Editing a minibinder against a Bosea host attachment protein

The target, a Bosea protein annotated as required for attachment to host cells, posed a problem of mixed chemistry. At a site where strands, loops and a helix meet, nonpolar side chains lie among charged ones, and a binder must cover the former without stranding polar groups away from water. All structures and binding effects here were computed, not measured.

Target sequence: MSTHPVRLPHMSWLIVFDGAKALILRNTGKEQSPQLELVEAMQHRSPPSHELGRTRPGRVRQSHGPARSAVEEPDLHLAEELSFVKDVSAMVEKSVRGQAALNLVLAAPPKLLGELRRCLTPPVQALIVAEIGKDLTKLPIPEIERHFGA

Starting binder, 73 residues: SLSEEERREAERFVRELFEWILRRPRRTARSEEELLEAIRRMWERYIRAYGEMSPEEFALYQRIFRRLLAELQ

Predicted complex (target, then binder):
């Protein structure tokens, strides 16, 4: 198992997501010095209960720790996350096919990577060249760029 | 109201994103007004991607952005 940084070649697409938010990005720069363009952003807008403010910008959250405790969490949160991932997959399908993408890289908590992969059609699945088991959605874009290069 | 630590975090986040926006190539602006408008448009696009904020947080982020933009002029 390699822990080497994932490379993001020129014009590769990067989908950064968690259960509440997704950034659909494209590297218009070089692999050595990425320049991420925001193609689309999605947010799970769900104040169906009185619990507002669940997602906030600019803060890095520990993405690995909650996964184990989530086994005991209420079914509603998981169902909402899975429903959101399905919506993300639909947007990815539209964006990728409409712009003839050649490569996809996915970054998300590990449980959600499997879910997204299962929701994608075989042609789009074939474009996935790497997966990163980290939630990068809270980082400002320059910090996301640094995960892939300089 | 927001804590002092939250204000410092907001300042760092907005400054980092603002400087990143400034470093992007811009070859299409024909005037200072067009350049400032392009910066504002990119800010709105990118900050919106980070989700909904409380009105207080949004106002703080916008105030920091406007201050940084004014410093360019």
């Amino acid at each position: 198992m390699s822990t080497h940084p994932v490379r993001l070649p020129h014009m590769s697409w990067l989908i950064v997501f968690d259960g509440a938010k997704a950034l659909i990005l494209r590297n218009t720069g070089k692999e050595q010095s990425p320049q991420l363009e925001l193609v689309e952003a999605m947010q799970h807008r769900s104040p169906p209960s009185h619990e507002l403010g669940r997602t906030r910008p600019g803060r890095v959250r520990q993405s690995h720790g909650p996964a184990r405790s989530a086994v005991e969490e209420p079914d509603l949160h998981l169902a909402e996350e899975l429903s959101f991932v399905k919506d993300v997959s639909a947007m990815v399908e539209k964006s990728v096919r409409g712009q003839a993408a050649l490569n996809l890289v996915l970054a998300a908590p590990p449980k959600l990577l499997g879910e997204l992969r299962r929701c994608l059609t075989p042609p789009v699945q074939a474009l996935i060249v790497a997966e990163i088991g980290k939630d990068l959605t809270k980082l400002p874009i320059p910090e996301i760029e640094r995960h892939f290069g300089a | 109201s927001l804590s002092e630590e939250e204000r410092r975090e907001a300042e760092r986040f907005v400054r980092e994103l603002f400087e990143w926006i400034l470093r992007r190539p811009r070859r299409t602006a024909r005037s200072e007004e067009e350049l400032l408008e392009a910066i504002r448009r990119m800010w709105e696009r990118y900050i919106r991607a980070y989700g909904e904020m409380s009105p207080e947080e949004f106002a703080l982020y916008q105030r920091i952005f406007r201050r940084l933009l004014a410093e360019l002029q």

A script chose the edits and applied each set to the current lead, initially the starting binder. Edited positions always belong to the binder.

Design 1. L17->F + G51->R edited helix 1 and the loop after helix 2. The starting binder had no reliable placement on the target, so neither old residue had known contacts. Predicted binding after these edits was weaker, and they were dropped. The placement remained uncertain, leaving no contacts to explain the decline.

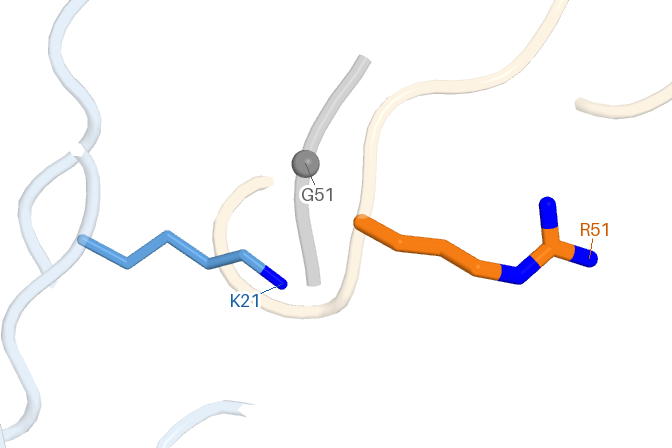
G51->R near target K21, with the old binder laid onto the new pose, the old residue gray, the new one orange and the target blue. Throughout, dashed lines are the polar contacts of just the one model drawn; the text counts only contacts that most of the models share.

Design 2. A49->K + E57->D edited helices 2 and 3, again at residues without known contacts. Introducing them gave a decline in predicted binding, and neither was kept. This binder also lacked a dependable pose, so the cause was unclear.

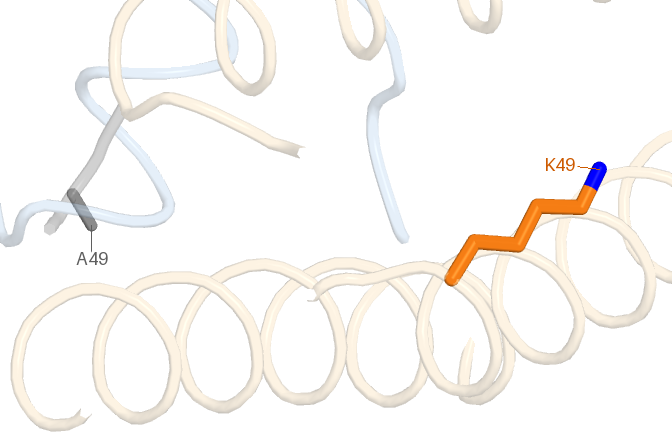
A49->K, with the old binder laid onto the new pose and no target residue near enough to draw.

Design 3. R48->N shortened and neutralized a helix 2 residue whose contacts were unknown. The edit appeared to enhance modeled binding, and this design became the current lead. The backbone of N48 hydrogen-bonded to target Q43. Since that bond used the main chain, asparagine may have helped indirectly, by letting the end of the helix settle against the target.

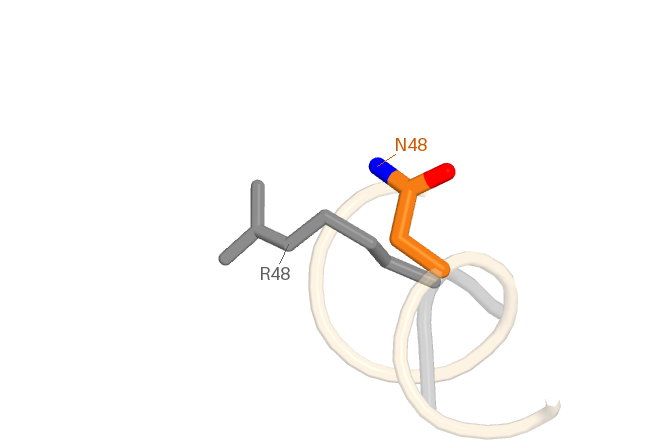
R48->N, with no target residue near enough to draw.

Design 4. F13->W + E52->N edited a helix 1 ring that rested on target P140 and a loop residue that grazed target Q43 and R45. Predicted affinity stood far above that of the current lead, and both edits were carried forward. W13 stayed on P140 and added a hydrogen bond to the target K138 backbone, plausibly through the indole NH that phenylalanine lacks. N52 brushed target A20 and K21. Binder L17 gained contact with target I141, and binder A49 with target L38 and Q43. Neither edit could be credited alone.

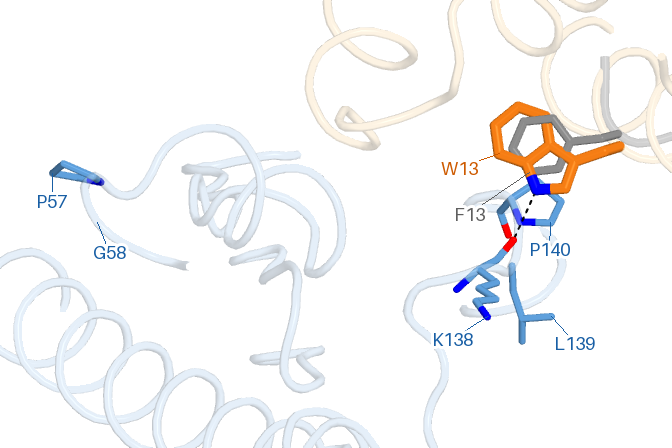
F13->W beside target K138, L139 and P140.

Design 5. The edits were E16->A + R45->K. In helix 1, E16 lay against target P140 and formed a salt bridge with target R146, but sat near the like charge of target E143. In helix 2, R45 contacted target L38 and hydrogen-bonded to its backbone. For predicted binding the pair was roughly neutral, and the current lead stayed. A16 still touched P140, while K45 touched L38 without the hydrogen bond. Relief of repulsion may have offset the lost polar contacts.

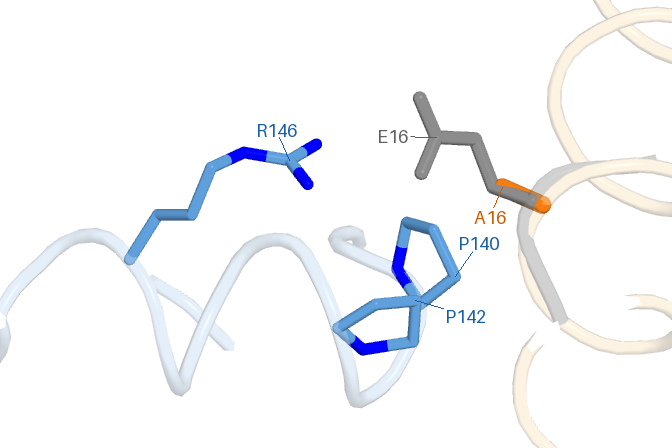
E16->A near target P140, P142 and R146.

Design 6. E16->A + P25->A paired the same glutamate edit with one at a helix 1 proline that had no lasting target contact. Relative to the current lead, the pair seemed to favor complex formation in the model, and both edits were carried forward. A16 retained target P140, and A25 stayed off the interface. The difference from design 5 could reflect keeping binder R45, a steadier helix without proline, or both.

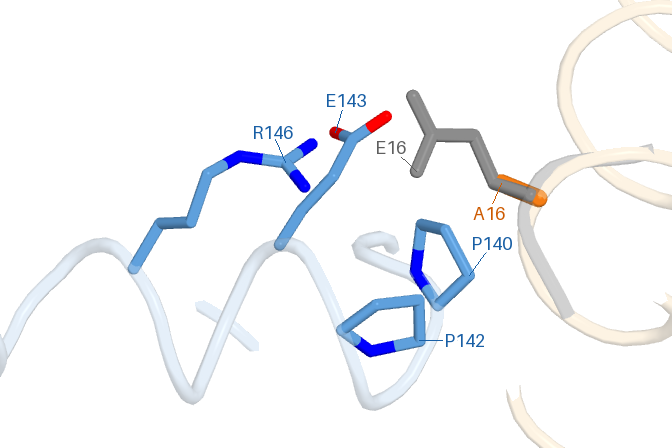
E16->A near target P140, P142, E143 and R146.

Design 7. The edits were A49->W + G51->A. A49 lay against target L38, its backbone bonded to target Q43, and G51 skimmed target K21 and Q43. Predicted binding was much weaker, so both were discarded. W49 reached target L38 and A41 but lost the Q43 bond, while A51 skimmed the same residues as before. Binder A16 and L17 lost their contacts, and binder Y46 its bond to the L38 backbone. The large ring may have wedged the partners apart.

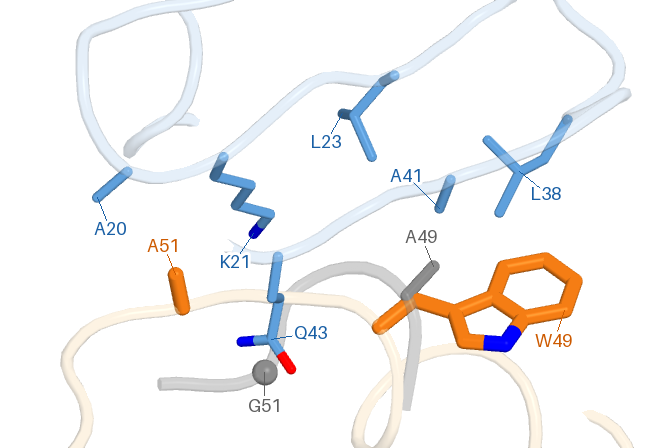
A49->W + G51->A among target K21, L38, A41 and Q43.

Design 8. L17->W + N48->D replaced the leucine on target I141 and the asparagine whose backbone bonded to target Q43. Introducing them brought a steep decline in predicted binding, and neither was kept. W17 spread across target P140, I141 and P142, and D48 preserved the Q43 bond. However, binder Y46 lost its bond to target L38, and binder Y50 lost target I141 and its bond to K21. The wider ring possibly displaced these tyrosines.

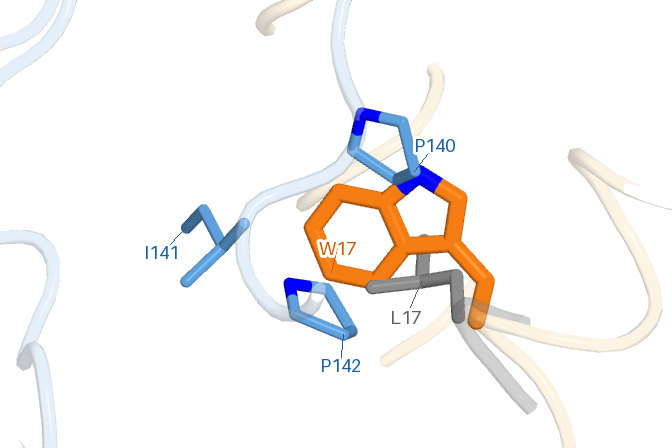
L17->W beside target P140, I141 and P142.

Design 9. N48->K + A49->N edited both helix 2 residues whose backbones bonded to target Q43, with A49 also touching target L38. The pair appeared to impair modeled binding severely and was dropped. No reliable pose remained. A larger, polar group beside L38 may have fitted poorly, though the lysine could also have been responsible.

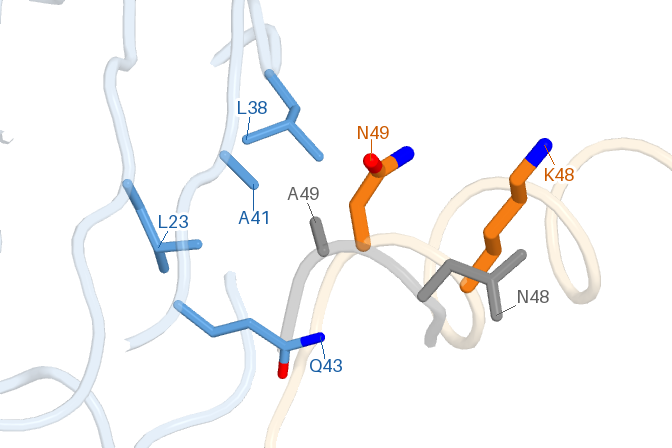
N48->K + A49->N near target L23, L38, A41 and Q43.

Design 10. R45->Y + Y50->V replaced the arginine on target L38 and a well-connected helix 2 tyrosine. Y50 lay against target L23, L139, P140 and I141, hydrogen-bonded to the L139 and I141 backbones, and used its own backbone to bond to target K21. Predicted affinity fell far below that of the current lead, and the edits were discarded. The binder's placement became uncertain, perhaps because valine could not span the tyrosine's site.

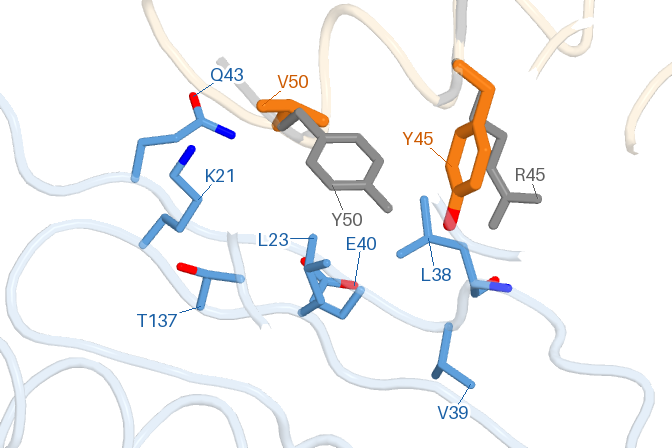
R45->Y + Y50->V laid onto the earlier design's pose, near target K21, L23, L38 and V39.

Design 11. The edits were R24->M + N52->H. In helix 1, R24 grazed target Q35 and L36, while N52 by now bonded to the target A20 backbone and rested on target Q43. For predicted binding the pair was strongly detrimental, and it was dropped. M24 brushed target L36 and E37, and H52 held no stable contact. Binder W20 shifted from target E145 to L36 and L38, binder R23 formed a salt bridge with E145, and binder L17 left target I141. Loss of the loop's anchor may have let helix 1 slide.

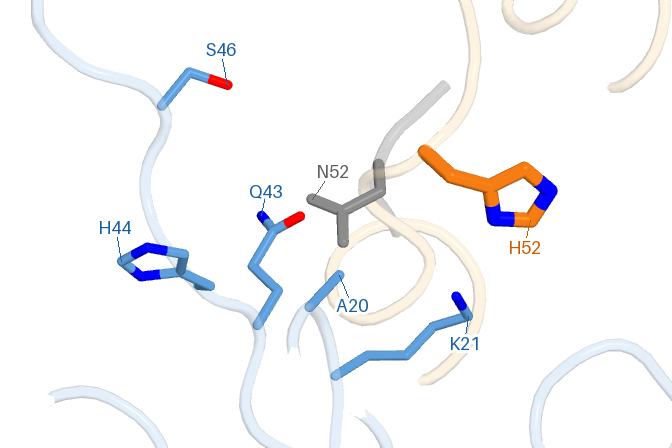
N52->H near target A20, K21 and Q43.

Design 12. The edits were Y46->F + N48->Q, both in helix 2. Y46 contacted target L38 and I141 and bonded to the L38 backbone, and N48 held its backbone bond to target Q43. Relative to the current lead, the pair seemed to disfavor complex formation sharply in the model, and was not kept. No dependable pose emerged. The missing hydroxyl was a plausible cause, but it was not tested alone.

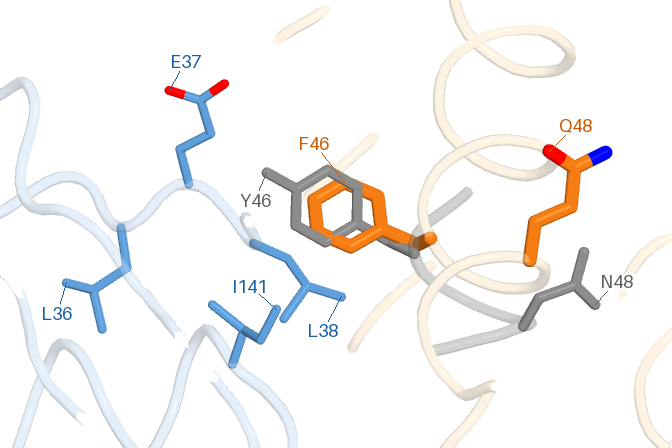
Y46->F + N48->Q with target L36, E37, L38 and I141.

Design 13. N48->Y + A49->K enlarged the two residues that bonded to target Q43 beside L38. Predicted binding was far weaker, and both edits were dropped. Y48 found no lasting partner, and K49 only grazed target A41. Binder L17, R45 and Y46 also lost interactions, suggesting that this end of helix 2 had little room for bulk.

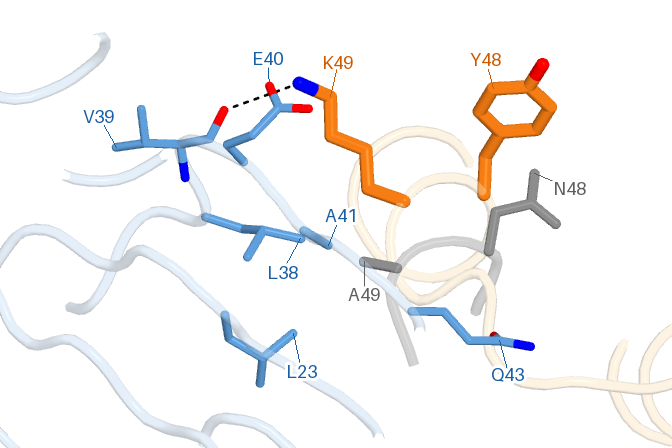
N48->Y + A49->K near target L38, A41 and Q43.

Design 14. Y50->V alone replaced the tyrosine that bridged target K21 and L23 to L139, P140 and I141. Introducing it produced a large decline in predicted binding, and the current lead stayed. V50 kept the main-chain bond to K21 and the L23 contact but lost the L139 to I141 stretch. Binder A16, L17 and Y46 lost interactions too, so the tyrosine probably organized the surrounding interface. This edit could have sufficed to explain design 10.

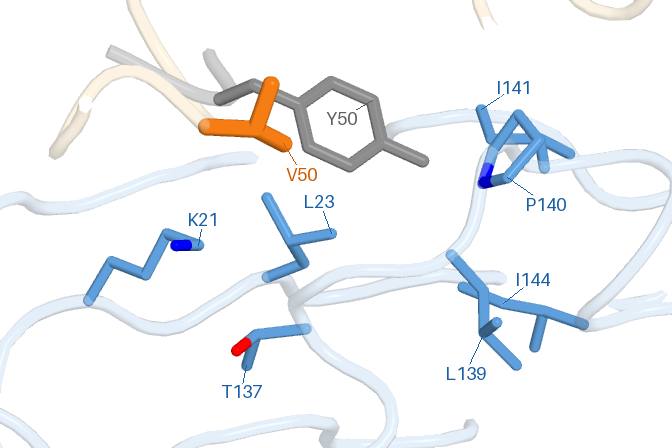
Y50->V among target K21, L23, L139, P140 and I141.

Design 15. R23->Y + R45->W replaced a helix 1 arginine that skimmed target P142 and the helix 2 arginine on target L38. The pair appeared to impair modeled binding greatly and was discarded. Y23 made no persistent contact, whereas W45 reproduced both the L38 contact and the hydrogen bond. Yet binder A16 and L17 lost their contacts, and binder Y50 its bond to target K21. The local contacts did not explain this wider loosening.

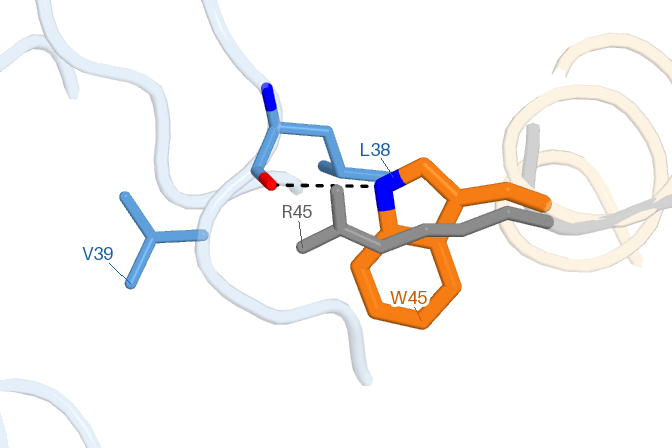
R45->W beside target L38 and V39.

Design 16. The edits were W20->F + A49->T. In helix 1, W20 covered target I141, P142 and E145 and hydrogen-bonded to E145, while A49 met target L38 and Q43. Predicted affinity stood far below that of the current lead, and neither edit was kept. The pose became unreliable. Phenylalanine lacks the indole's hydrogen bond donor, and branched threonine may have crowded L38, so either could have contributed.

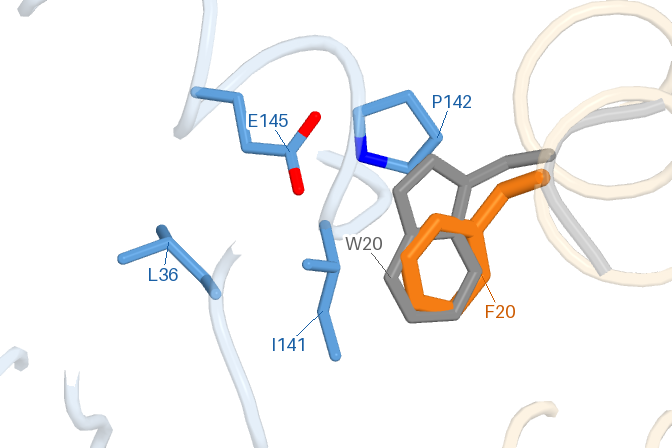
W20->F near target L36, I141, P142 and E145.

Design 17. L17->F + Y50->F edited the leucine on target I141 and the tyrosine bonded to the target L139 and I141 backbones. For predicted binding the pair was highly detrimental, and it was dropped. The binder could no longer be placed reliably. Losing the hydroxyl probably mattered, although F17 had also appeared in the weaker design 1.

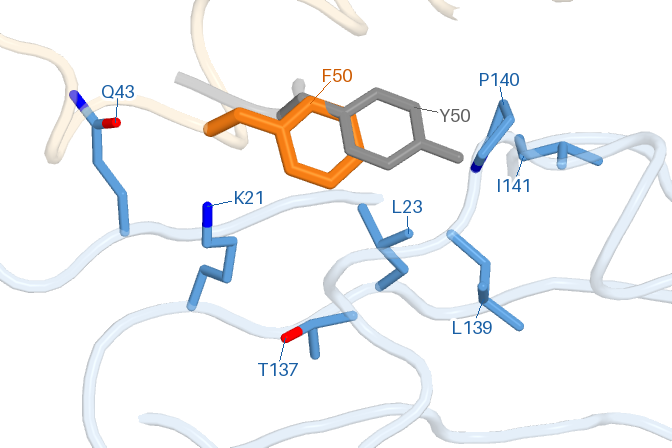
Y50->F among target K21, L23, L139, P140 and I141.

The best overall was design 6, carrying F13->W + E16->A + P25->A + R48->N + E52->N. It was predicted to bind far better than the starting binder, with a confidently modeled interface.

Final binder: SLSEEERREAERWVRALFEWILRRARRTARSEEELLEAIRRMWERYINAYGNMSPEEFALYQRIFRRLLAELQ

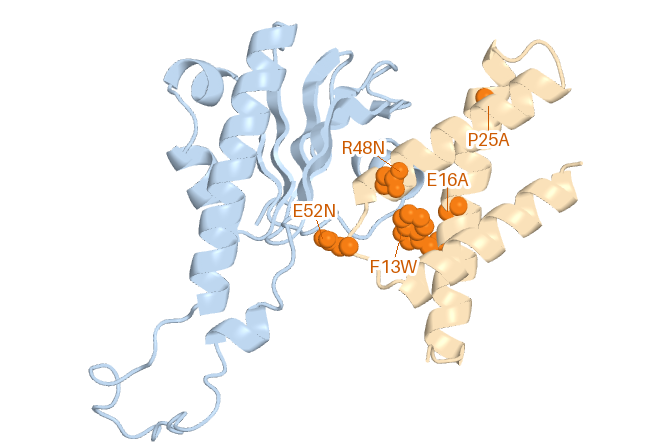
The final complex, with the target pale blue, the binder pale orange and side chains that differ from the start as orange spheres.

The predictions favored rings that both cover nonpolar surface and offer a hydrogen bond. Binder Y50 had the clearest support, reaching from target L23 to the backbone of L139 and I141. Binder Y46 served a similar role at target L38, as did W13 at target K138 and P140, and W20 at target I141, P142 and E145.

Around these rings, the predictions favored compact binder residues: alanine at 16 against target P140, leucine at 17 against I141, alanine at 49 against L38, and asparagine at 48 and 52 near Q43. Binder R45 and R27 added hydrogen bonds to target L38 and Q35, though R27 was never varied.

The changes to avoid were shrinking Y50, removing the rings' polar groups, and enlarging positions 17, 48, 49 or 52. Apart from Y50->V and the comparison of arginine with asparagine at 48, these cautions rested on paired edits and remained inferences.